The target is an ECF subfamily RNA polymerase sigma-70 factor from Sphingomonadaceae, possibly a single domain of it.

Target sequence: MLETCSDSAINAENRPSSCGDEAGETKRRLVRTELAYCYQRYRSMATRRLRDEIMADDAMQTFALKALEHFEQLRDAEAVQAWLRRLFEATLIDLGTRCQRDVASGRPNAAEL

Starting nanobody, numbered sequentially like the target: QVQLQESGGGLVQAGGSLRLSCAASGSISGFGDVGWYRQAPGKQRELVAVILPGFKLYADSVKGRFTISRDNAKNTVYLQMDSLRPEDTAVYYCNADDAERPDVEYWGQGTQVTVSS

Predicted starting complex, target first:
Amino acid sequence: MLETCSDSAINAENRPSSCGDEAGETKRRLVRTELAYCYQRYRSMATRRLRDEIMADDAMQTFALKALEHFEQLRDAEAVQAWLRRLFEATLIDLGTRCQRDVASGRPNAAEL
Amino acid sequence: QVQLQESGGGLVQAGGSLRLSCAASGSISGFGDVGWYRQAPGKQRELVAVILPGFKLYADSVKGRFTISRDNAKNTVYLQMDSLRPEDTAVYYCNADDAERPDVEYWGQGTQVTVSS
């Protein structure tokens, strides 16, 4: 956010964020709100693809954390759903890759869907 | 008018513990989403922990050491910080939205946590 308005030198006075903060704060709130709204739907999707509730919960934690840490990558508010879906898919692919390394290749991986 | 007030910050040696509290003053219908963020000098604000409907999240750097909780009867949010490290030194901010008006969001003024080695 600070870097998105290219004023990273703006002082670090006692604020949670600075220049560009209104746009960044808007993105942060939008992502948080959309996550809360869609969380259970994505969790159901993860459970069906991974066939494991524990793995699905882990994937959801990873996905949600990435979304809330990287909200500045959202280009505009209208893209939030597509951006979250892309992040969700990437998270499942990464998890599937780890599972493939752990259990040997050959097993169909839900993250590939 | 609603204000969030953090307390419990201070100076602590590495390996120690602190418990942060965040309470709302004024007229609030209740907390919706709640969280703790922190900002170290020269760094951007980062998420520490949040409670959203149905789940809690923790930054990887604090997972297993910090615990967020809430007491709805007292309208208070807590952050238990154990096994503190010098890298945890920052100003910690409480954040919440209004349960009935989630587009209305509040921030506290921040409480300093300093972890000496």

All structures and binding effects here are computed rather than measured.

The first variant changes the binder's L to I at position 52, in CDR2, and predicted recognition of the target is poorer. L52 rests against target R32, whereas I52 meets target A36, which binder P53 stops touching. Branching nearer the backbone seems to trade away a useful contact with the arginine. The starting sequence remains the working design.

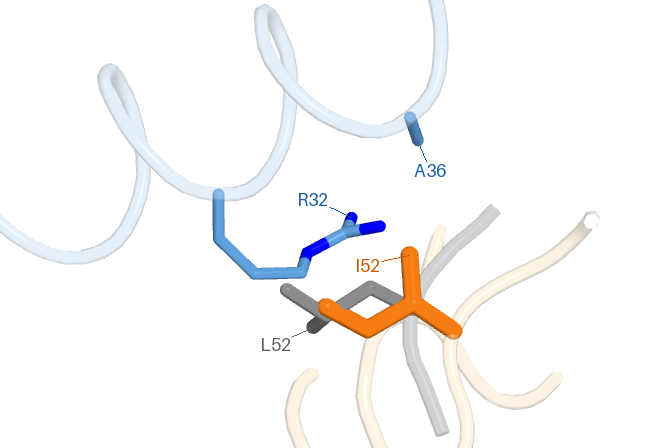
L to I at position 52 near target R32 and A36, with the old binder overlaid on the new pose, the old side chain gray, the new one orange and target residues blue. These views use one predicted model apiece and draw its polar contacts as dashes; the text follows the consensus of the predictions, so the two can differ.

Where Y to R is made at position 58, also in CDR2, predicted affinity is preserved. Both side chains only graze target L65, which may be why so large a chemical change matters so little. Y58 stays.

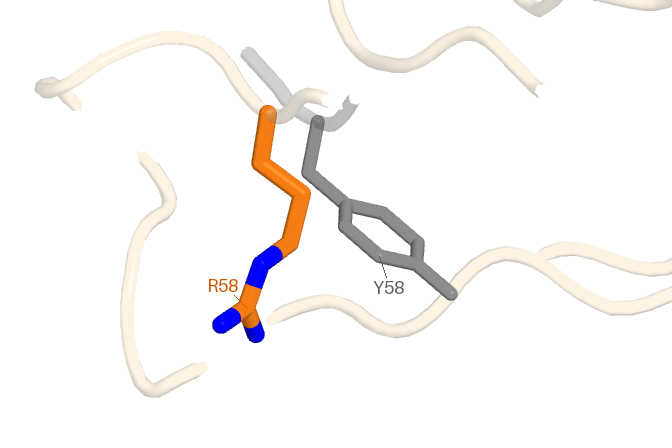
Y to R at position 58, with no target residue close enough to draw.

For D to L at position 97, in CDR3, the prediction is a steep decline from the working design. D97 forms a salt bridge with target R32, and with leucine the complex cannot be modelled reliably. Losing the charge pair may contribute, but there are no new contacts to check that against. The edit is dropped.

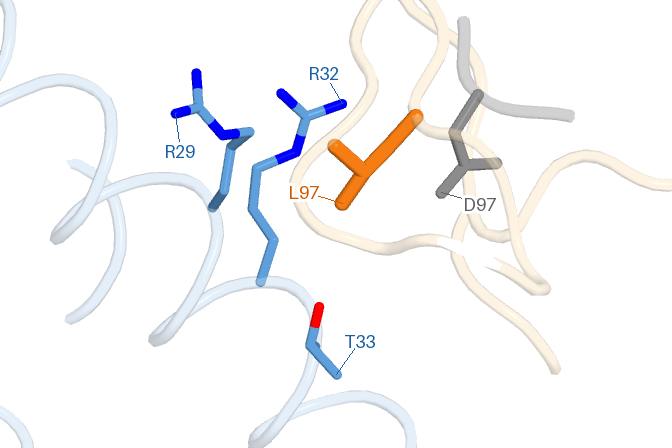
D to L at position 97, with target R29, R32 and T33.

The variant combining L to Y at position 57 with N to F at position 95 is predicted to perform far worse than the working design. In CDR2, L57 lies against target Q61, A64 and L65, while in CDR3, N95 hydrogen-bonds to target R32. With both rings installed, no dependable binding arrangement emerges. Either could be too bulky, and neither is kept.

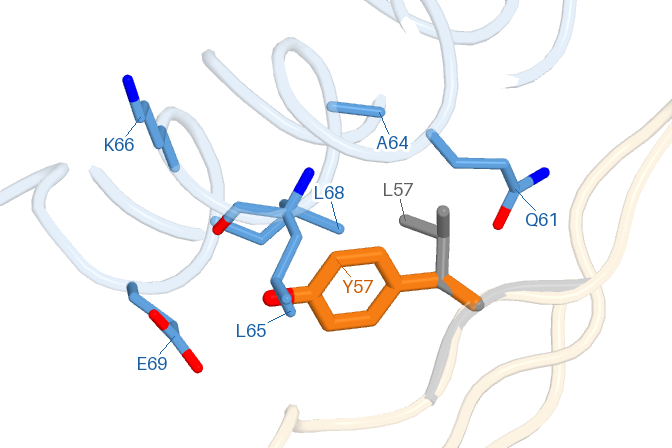
L to Y at position 57, overlaid on the earlier design's pose, with target Q61, A64, L65, K66, L68 and E69.

With G to I at position 32, in CDR1, and D to I at position 97, predicted recognition is better. G32 has no lasting contact, but I32 reaches the target's Y37. I97 replaces the salt bridge to target R32 with nonpolar contact, plausible because arginine has a hydrocarbon stem. Binder F55 also gains target M60 and Q61, while binder E105 loses its bridge to target R29.

Position 97 therefore need not be acidic, though the contrast with leucine could reflect either side-chain shape or the accompanying edit. Both isoleucines enter the working design.

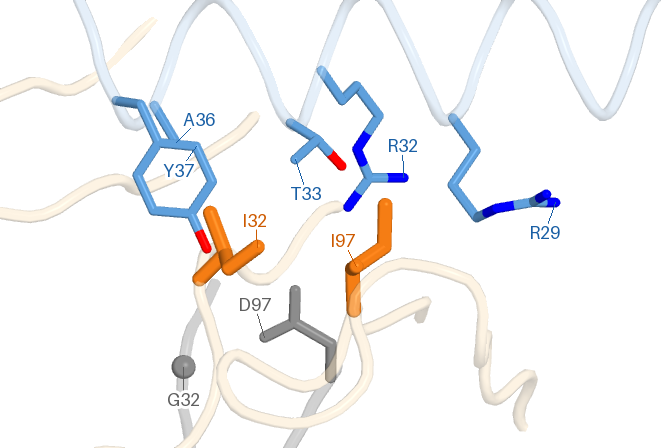
D to I at position 97 and G to I at position 32, with target R29, R32, T33, A36 and Y37.

Where L to F at position 57 accompanies Y to L at position 58, predicted affinity slips. F57 keeps target L65 and reaches L68 but gives up Q61 and A64. L58 loses the tyrosine's faint contacts, and binder F55 leaves target M60. A ring at 57 may fit this helix less well, although the edits cannot be separated. Both are dropped.

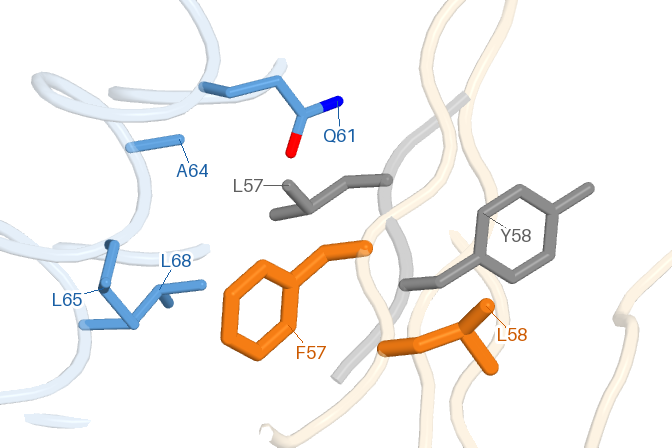
L to F at position 57 and Y to L at position 58, with target Q61, A64, L65 and L68.

For I to L at position 32 with E to K at position 105, the prediction is a decline. L32 does not hold the contact with target Y37. In CDR3, K105 touches target E25 and removes the like-charge pairing there, but forfeits the salt bridge to target R28 and the contact with R29. Those losses may outweigh the relief, and the working design is unchanged.

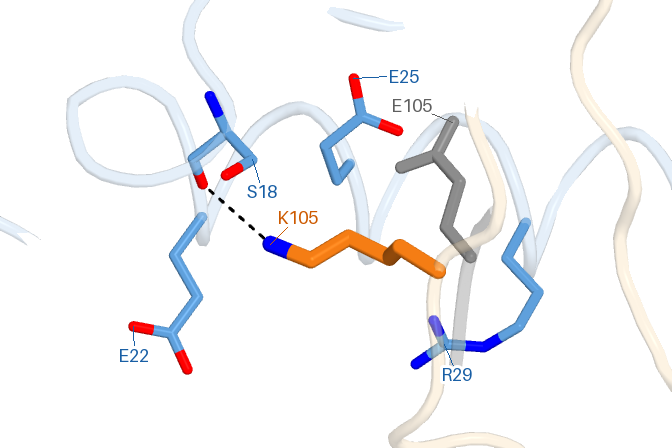
E to K at position 105, with the old binder overlaid on the new pose, near target S18, E22, E25 and R29.

The variant with N to R at position 95 is predicted to perform far worse. The asparagine hydrogen-bonds to target R32, whereas with arginine no trustworthy complex can be modelled. A long, positive side chain probably meets both crowding and repulsion beside target R28 and R32. N95 stays.

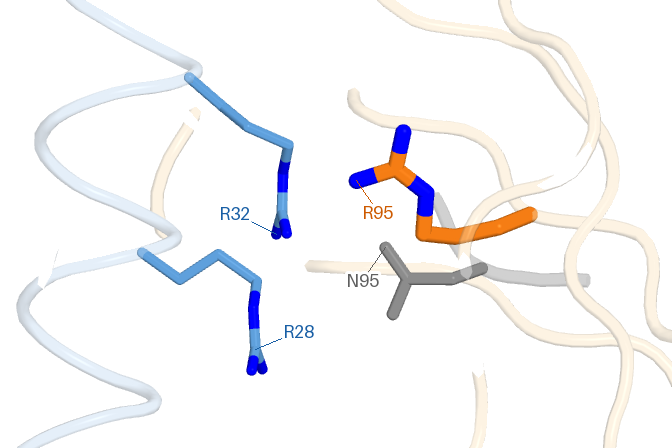
N to R at position 95, with target R28 and R32.

With D to H at position 103, in CDR3, predicted recognition is better. Both residues only brush target R29, so the local contacts do not explain the gain. Elsewhere, the binder's framework Y37 gains a hydrogen bond to target R28, suggesting an indirect adjustment. H103 joins the working design.

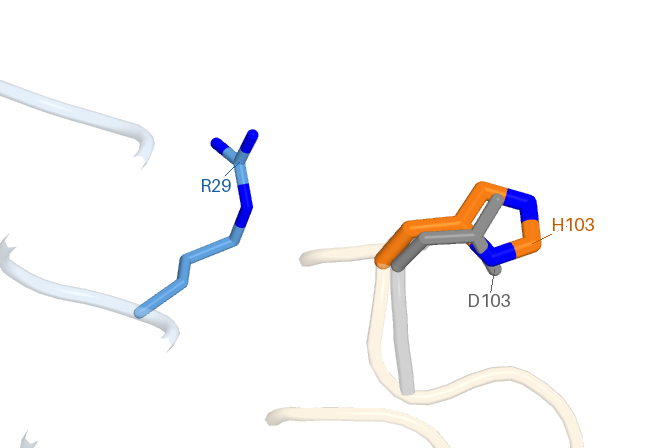
D to H at position 103, with target R29.

Where V to I at position 34, in CDR1, accompanies P to G at position 53, in CDR2, predicted affinity falls. I34 loses the valine's slight touch on target R32, and G53 just reaches target A36. Binder Y37 shifts from target R28 toward R32, and binder L47 leaves target L68. Glycine may loosen the loop, or isoleucine may disturb the nanobody's packing. Neither is kept.

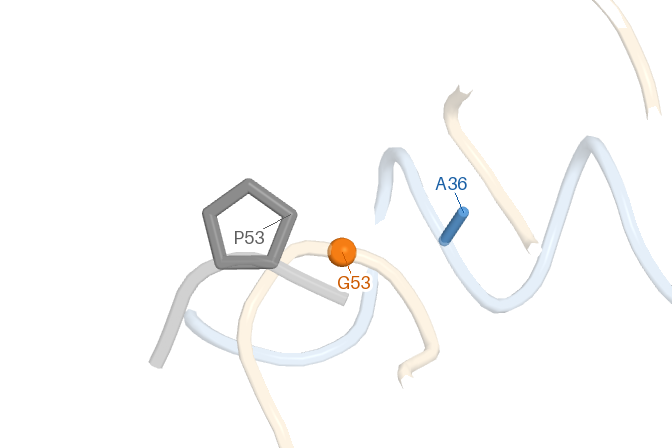
P to G at position 53, with the old binder overlaid on the new pose, near target A36.

For L to I at position 57, the prediction is an improvement. The side chain keeps target A64 and L65 and exchanges polar Q61 for nonpolar L68, while binder Y58 and K63 pick up Q61. Isoleucine appears to suit this hydrophobic helix face better, reaching L68 without surrendering A64 as phenylalanine does. I57 is carried forward.

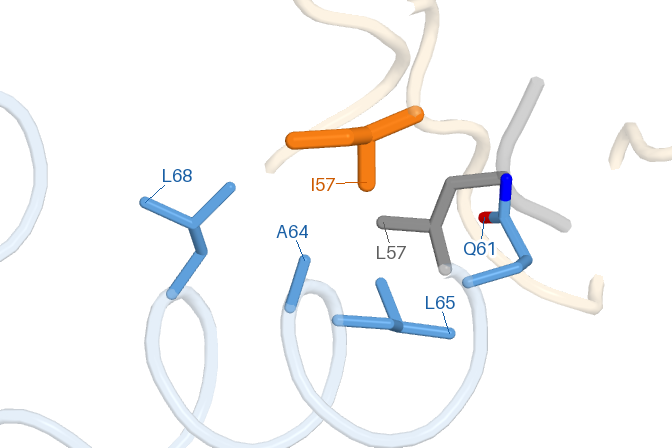
L to I at position 57, with target Q61, A64, L65 and L68.

The variant with D to S at position 33, in CDR1, is predicted to perform on par with the working design. A hydrogen bond to target R32 replaces the salt bridge. Binder V50 and P53 gain contacts, while binder Y58 and K63 lose theirs with target Q61. A small neutral partner for the arginine seems sufficient here, but D33 stays.

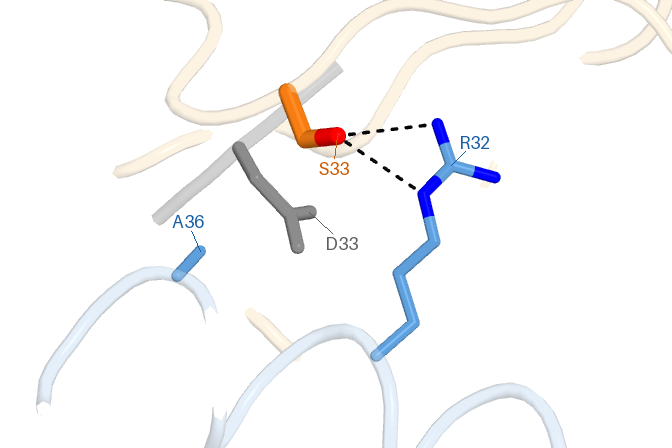
D to S at position 33, with target R32 and A36.

With N to D at position 95 and A to P at position 99, both in CDR3, predicted recognition is better. D95 turns the hydrogen bond with target R32 into a salt bridge without adding bulk. P99 gives up a faint touch on target Y37 but may stiffen the loop. Binder P102 now meets target T33, and binder V50 meets target R32 and L68. The credit cannot be divided, and both edits join the working design.

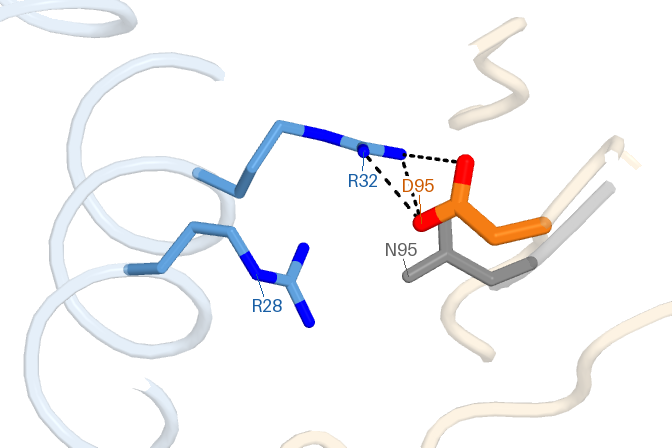
N to D at position 95, with target R28 and R32.

Where V to D is made at position 50, in CDR2, predicted affinity slips. Valine lies against target R32 and L68, while aspartate forms a salt bridge with R32 and abandons L68. Hydrogen bonds from binder Y37 and H103 also disappear. R32 already has acidic partners, so another probably cannot repay placing a charge beside a leucine. V50 stays.

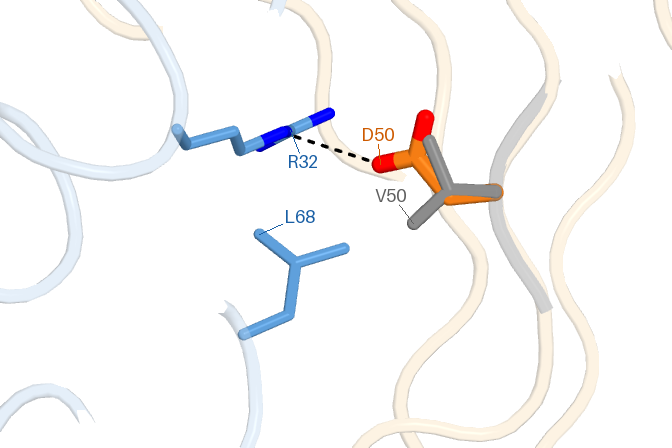
V to D at position 50, with target R32 and L68.

For P to S at position 102, in CDR3, the prediction shows no real departure from the working design. The contact with target T33 goes, as does binder H103's backbone bond to target R29. Binder D95 gains a bridge to target R28 and binder E105 touches R29, which may compensate. P102 is retained.

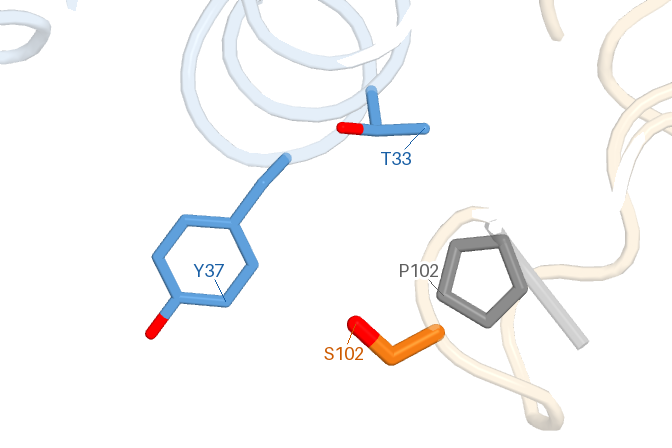
P to S at position 102, with target T33 and Y37.

The variant pairing Y to I at position 58 with P to F at position 99 is predicted to perform worse. I58, like the tyrosine, merely skims target Q61 and L65. F99 gains contact with target Y37, but binder V50 loses target L68. The added contact may not make up for that loss or for a more flexible CDR3. Both edits are dropped.

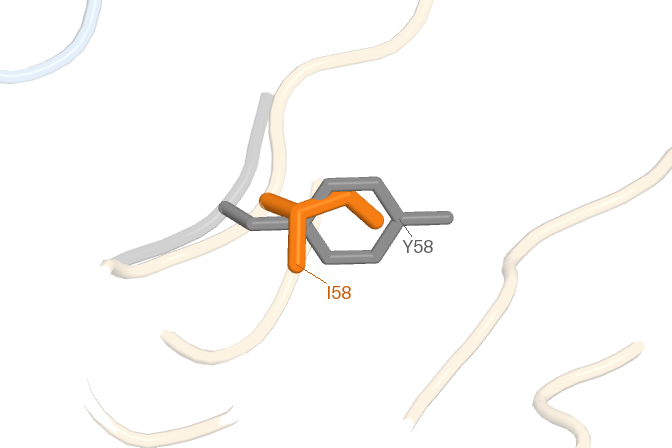
Y to I at position 58, with no target residue close enough to draw.

With F to R at position 55, in CDR2, and P to A at position 99, predicted recognition is poorer. F55 nestles against target Y39, R43 and M60, but R55 keeps only Y39, and binder G54 loses its backbone bond to R43. A99 only grazes target Y37. A positive charge beside R43 is a plausible cost, as is losing the proline. Neither edit is kept.

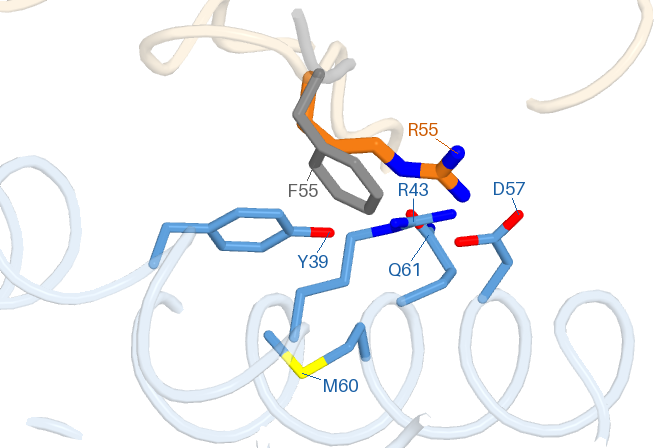
F to R at position 55, with target Y39, R43, D57, M60 and Q61.

Where V to S at position 50 accompanies E to W at position 105, predicted affinity drops sharply. S50 loses target L68 and scarcely reaches R32. W105 lies against target E25 and R29 but cannot form the salt bridge to R28. The binder shifts on the target, losing contacts with R43 and T33, perhaps because a hydrophobic anchor and a charge pair vanish together. The working design stands.

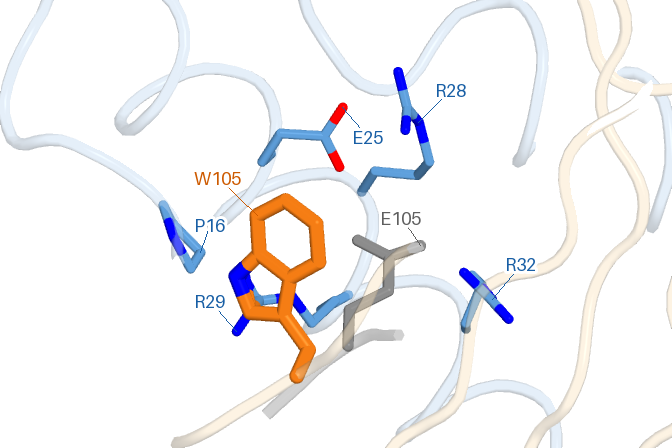
E to W at position 105, with target P16, E25, R28, R29 and R32.

For F to Y at position 55 with Y to F at position 58, the prediction is essentially no change. Y55 keeps target Y39, R43 and M60 and adds hydrogen bonding to Q61, while F58 remains peripheral. Binder V50 loses target L68, possibly offsetting the new bonding. Neither edit is carried forward.

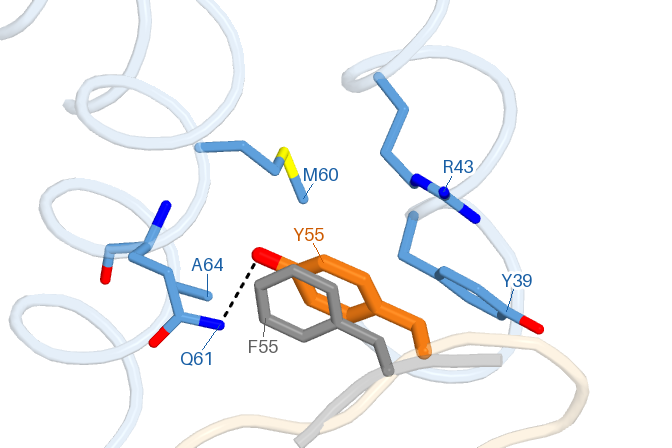
F to Y at position 55, with target Y39, R43, M60, Q61 and A64.

The best design overall carries G to I at position 32, L to I at 57, N to D at 95, D to I at 97, A to P at 99 and D to H at 103. It is predicted to bind far better than the start, with a confidently modelled interface.

Final sequence: QVQLQESGGGLVQAGGSLRLSCAASGSISGFIDVGWYRQAPGKQRELVAVILPGFKIYADSVKGRFTISRDNAKNTVYLQMDSLRPEDTAVYYCDAIDPERPHVEYWGQGTQVTVSS

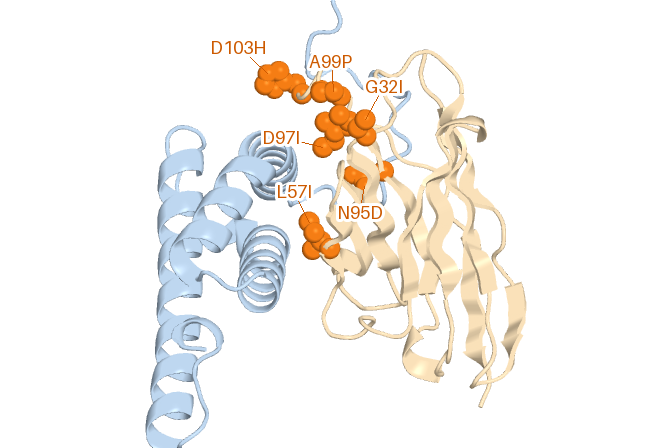
The whole final complex, with the target pale blue, the binder pale orange and side chains that differ from the start as orange spheres.

Around target R32, the predictions favor a mix of polar and nonpolar partners: aspartate at binder position 95, aspartate or serine at 33, valine at 50 and isoleucine at 97. Target R28 is met by binder E105 and by framework Y37 and W107, while framework R45 pairs with target E25.

On the neighboring surface, the predictions favor hydrophobic shape matching. Isoleucine at binder position 57 covers target A64, L65 and L68, with binder L47 and V50 also meeting L68. An aromatic ring at 55 suits target Y39, R43 and M60. Binder I32, P99 and H103 belong to the favored combination, though their roles are less clear, and positions 58 and 102 tolerate some change.

The predictions argue against arginine at binder position 95, aspartate at 50, isoleucine at 52 and leucine alone at 97. More tentatively, since these edits come only in pairs, they disfavor rings at 57 or 95, arginine at 55, and replacing E105 or P99.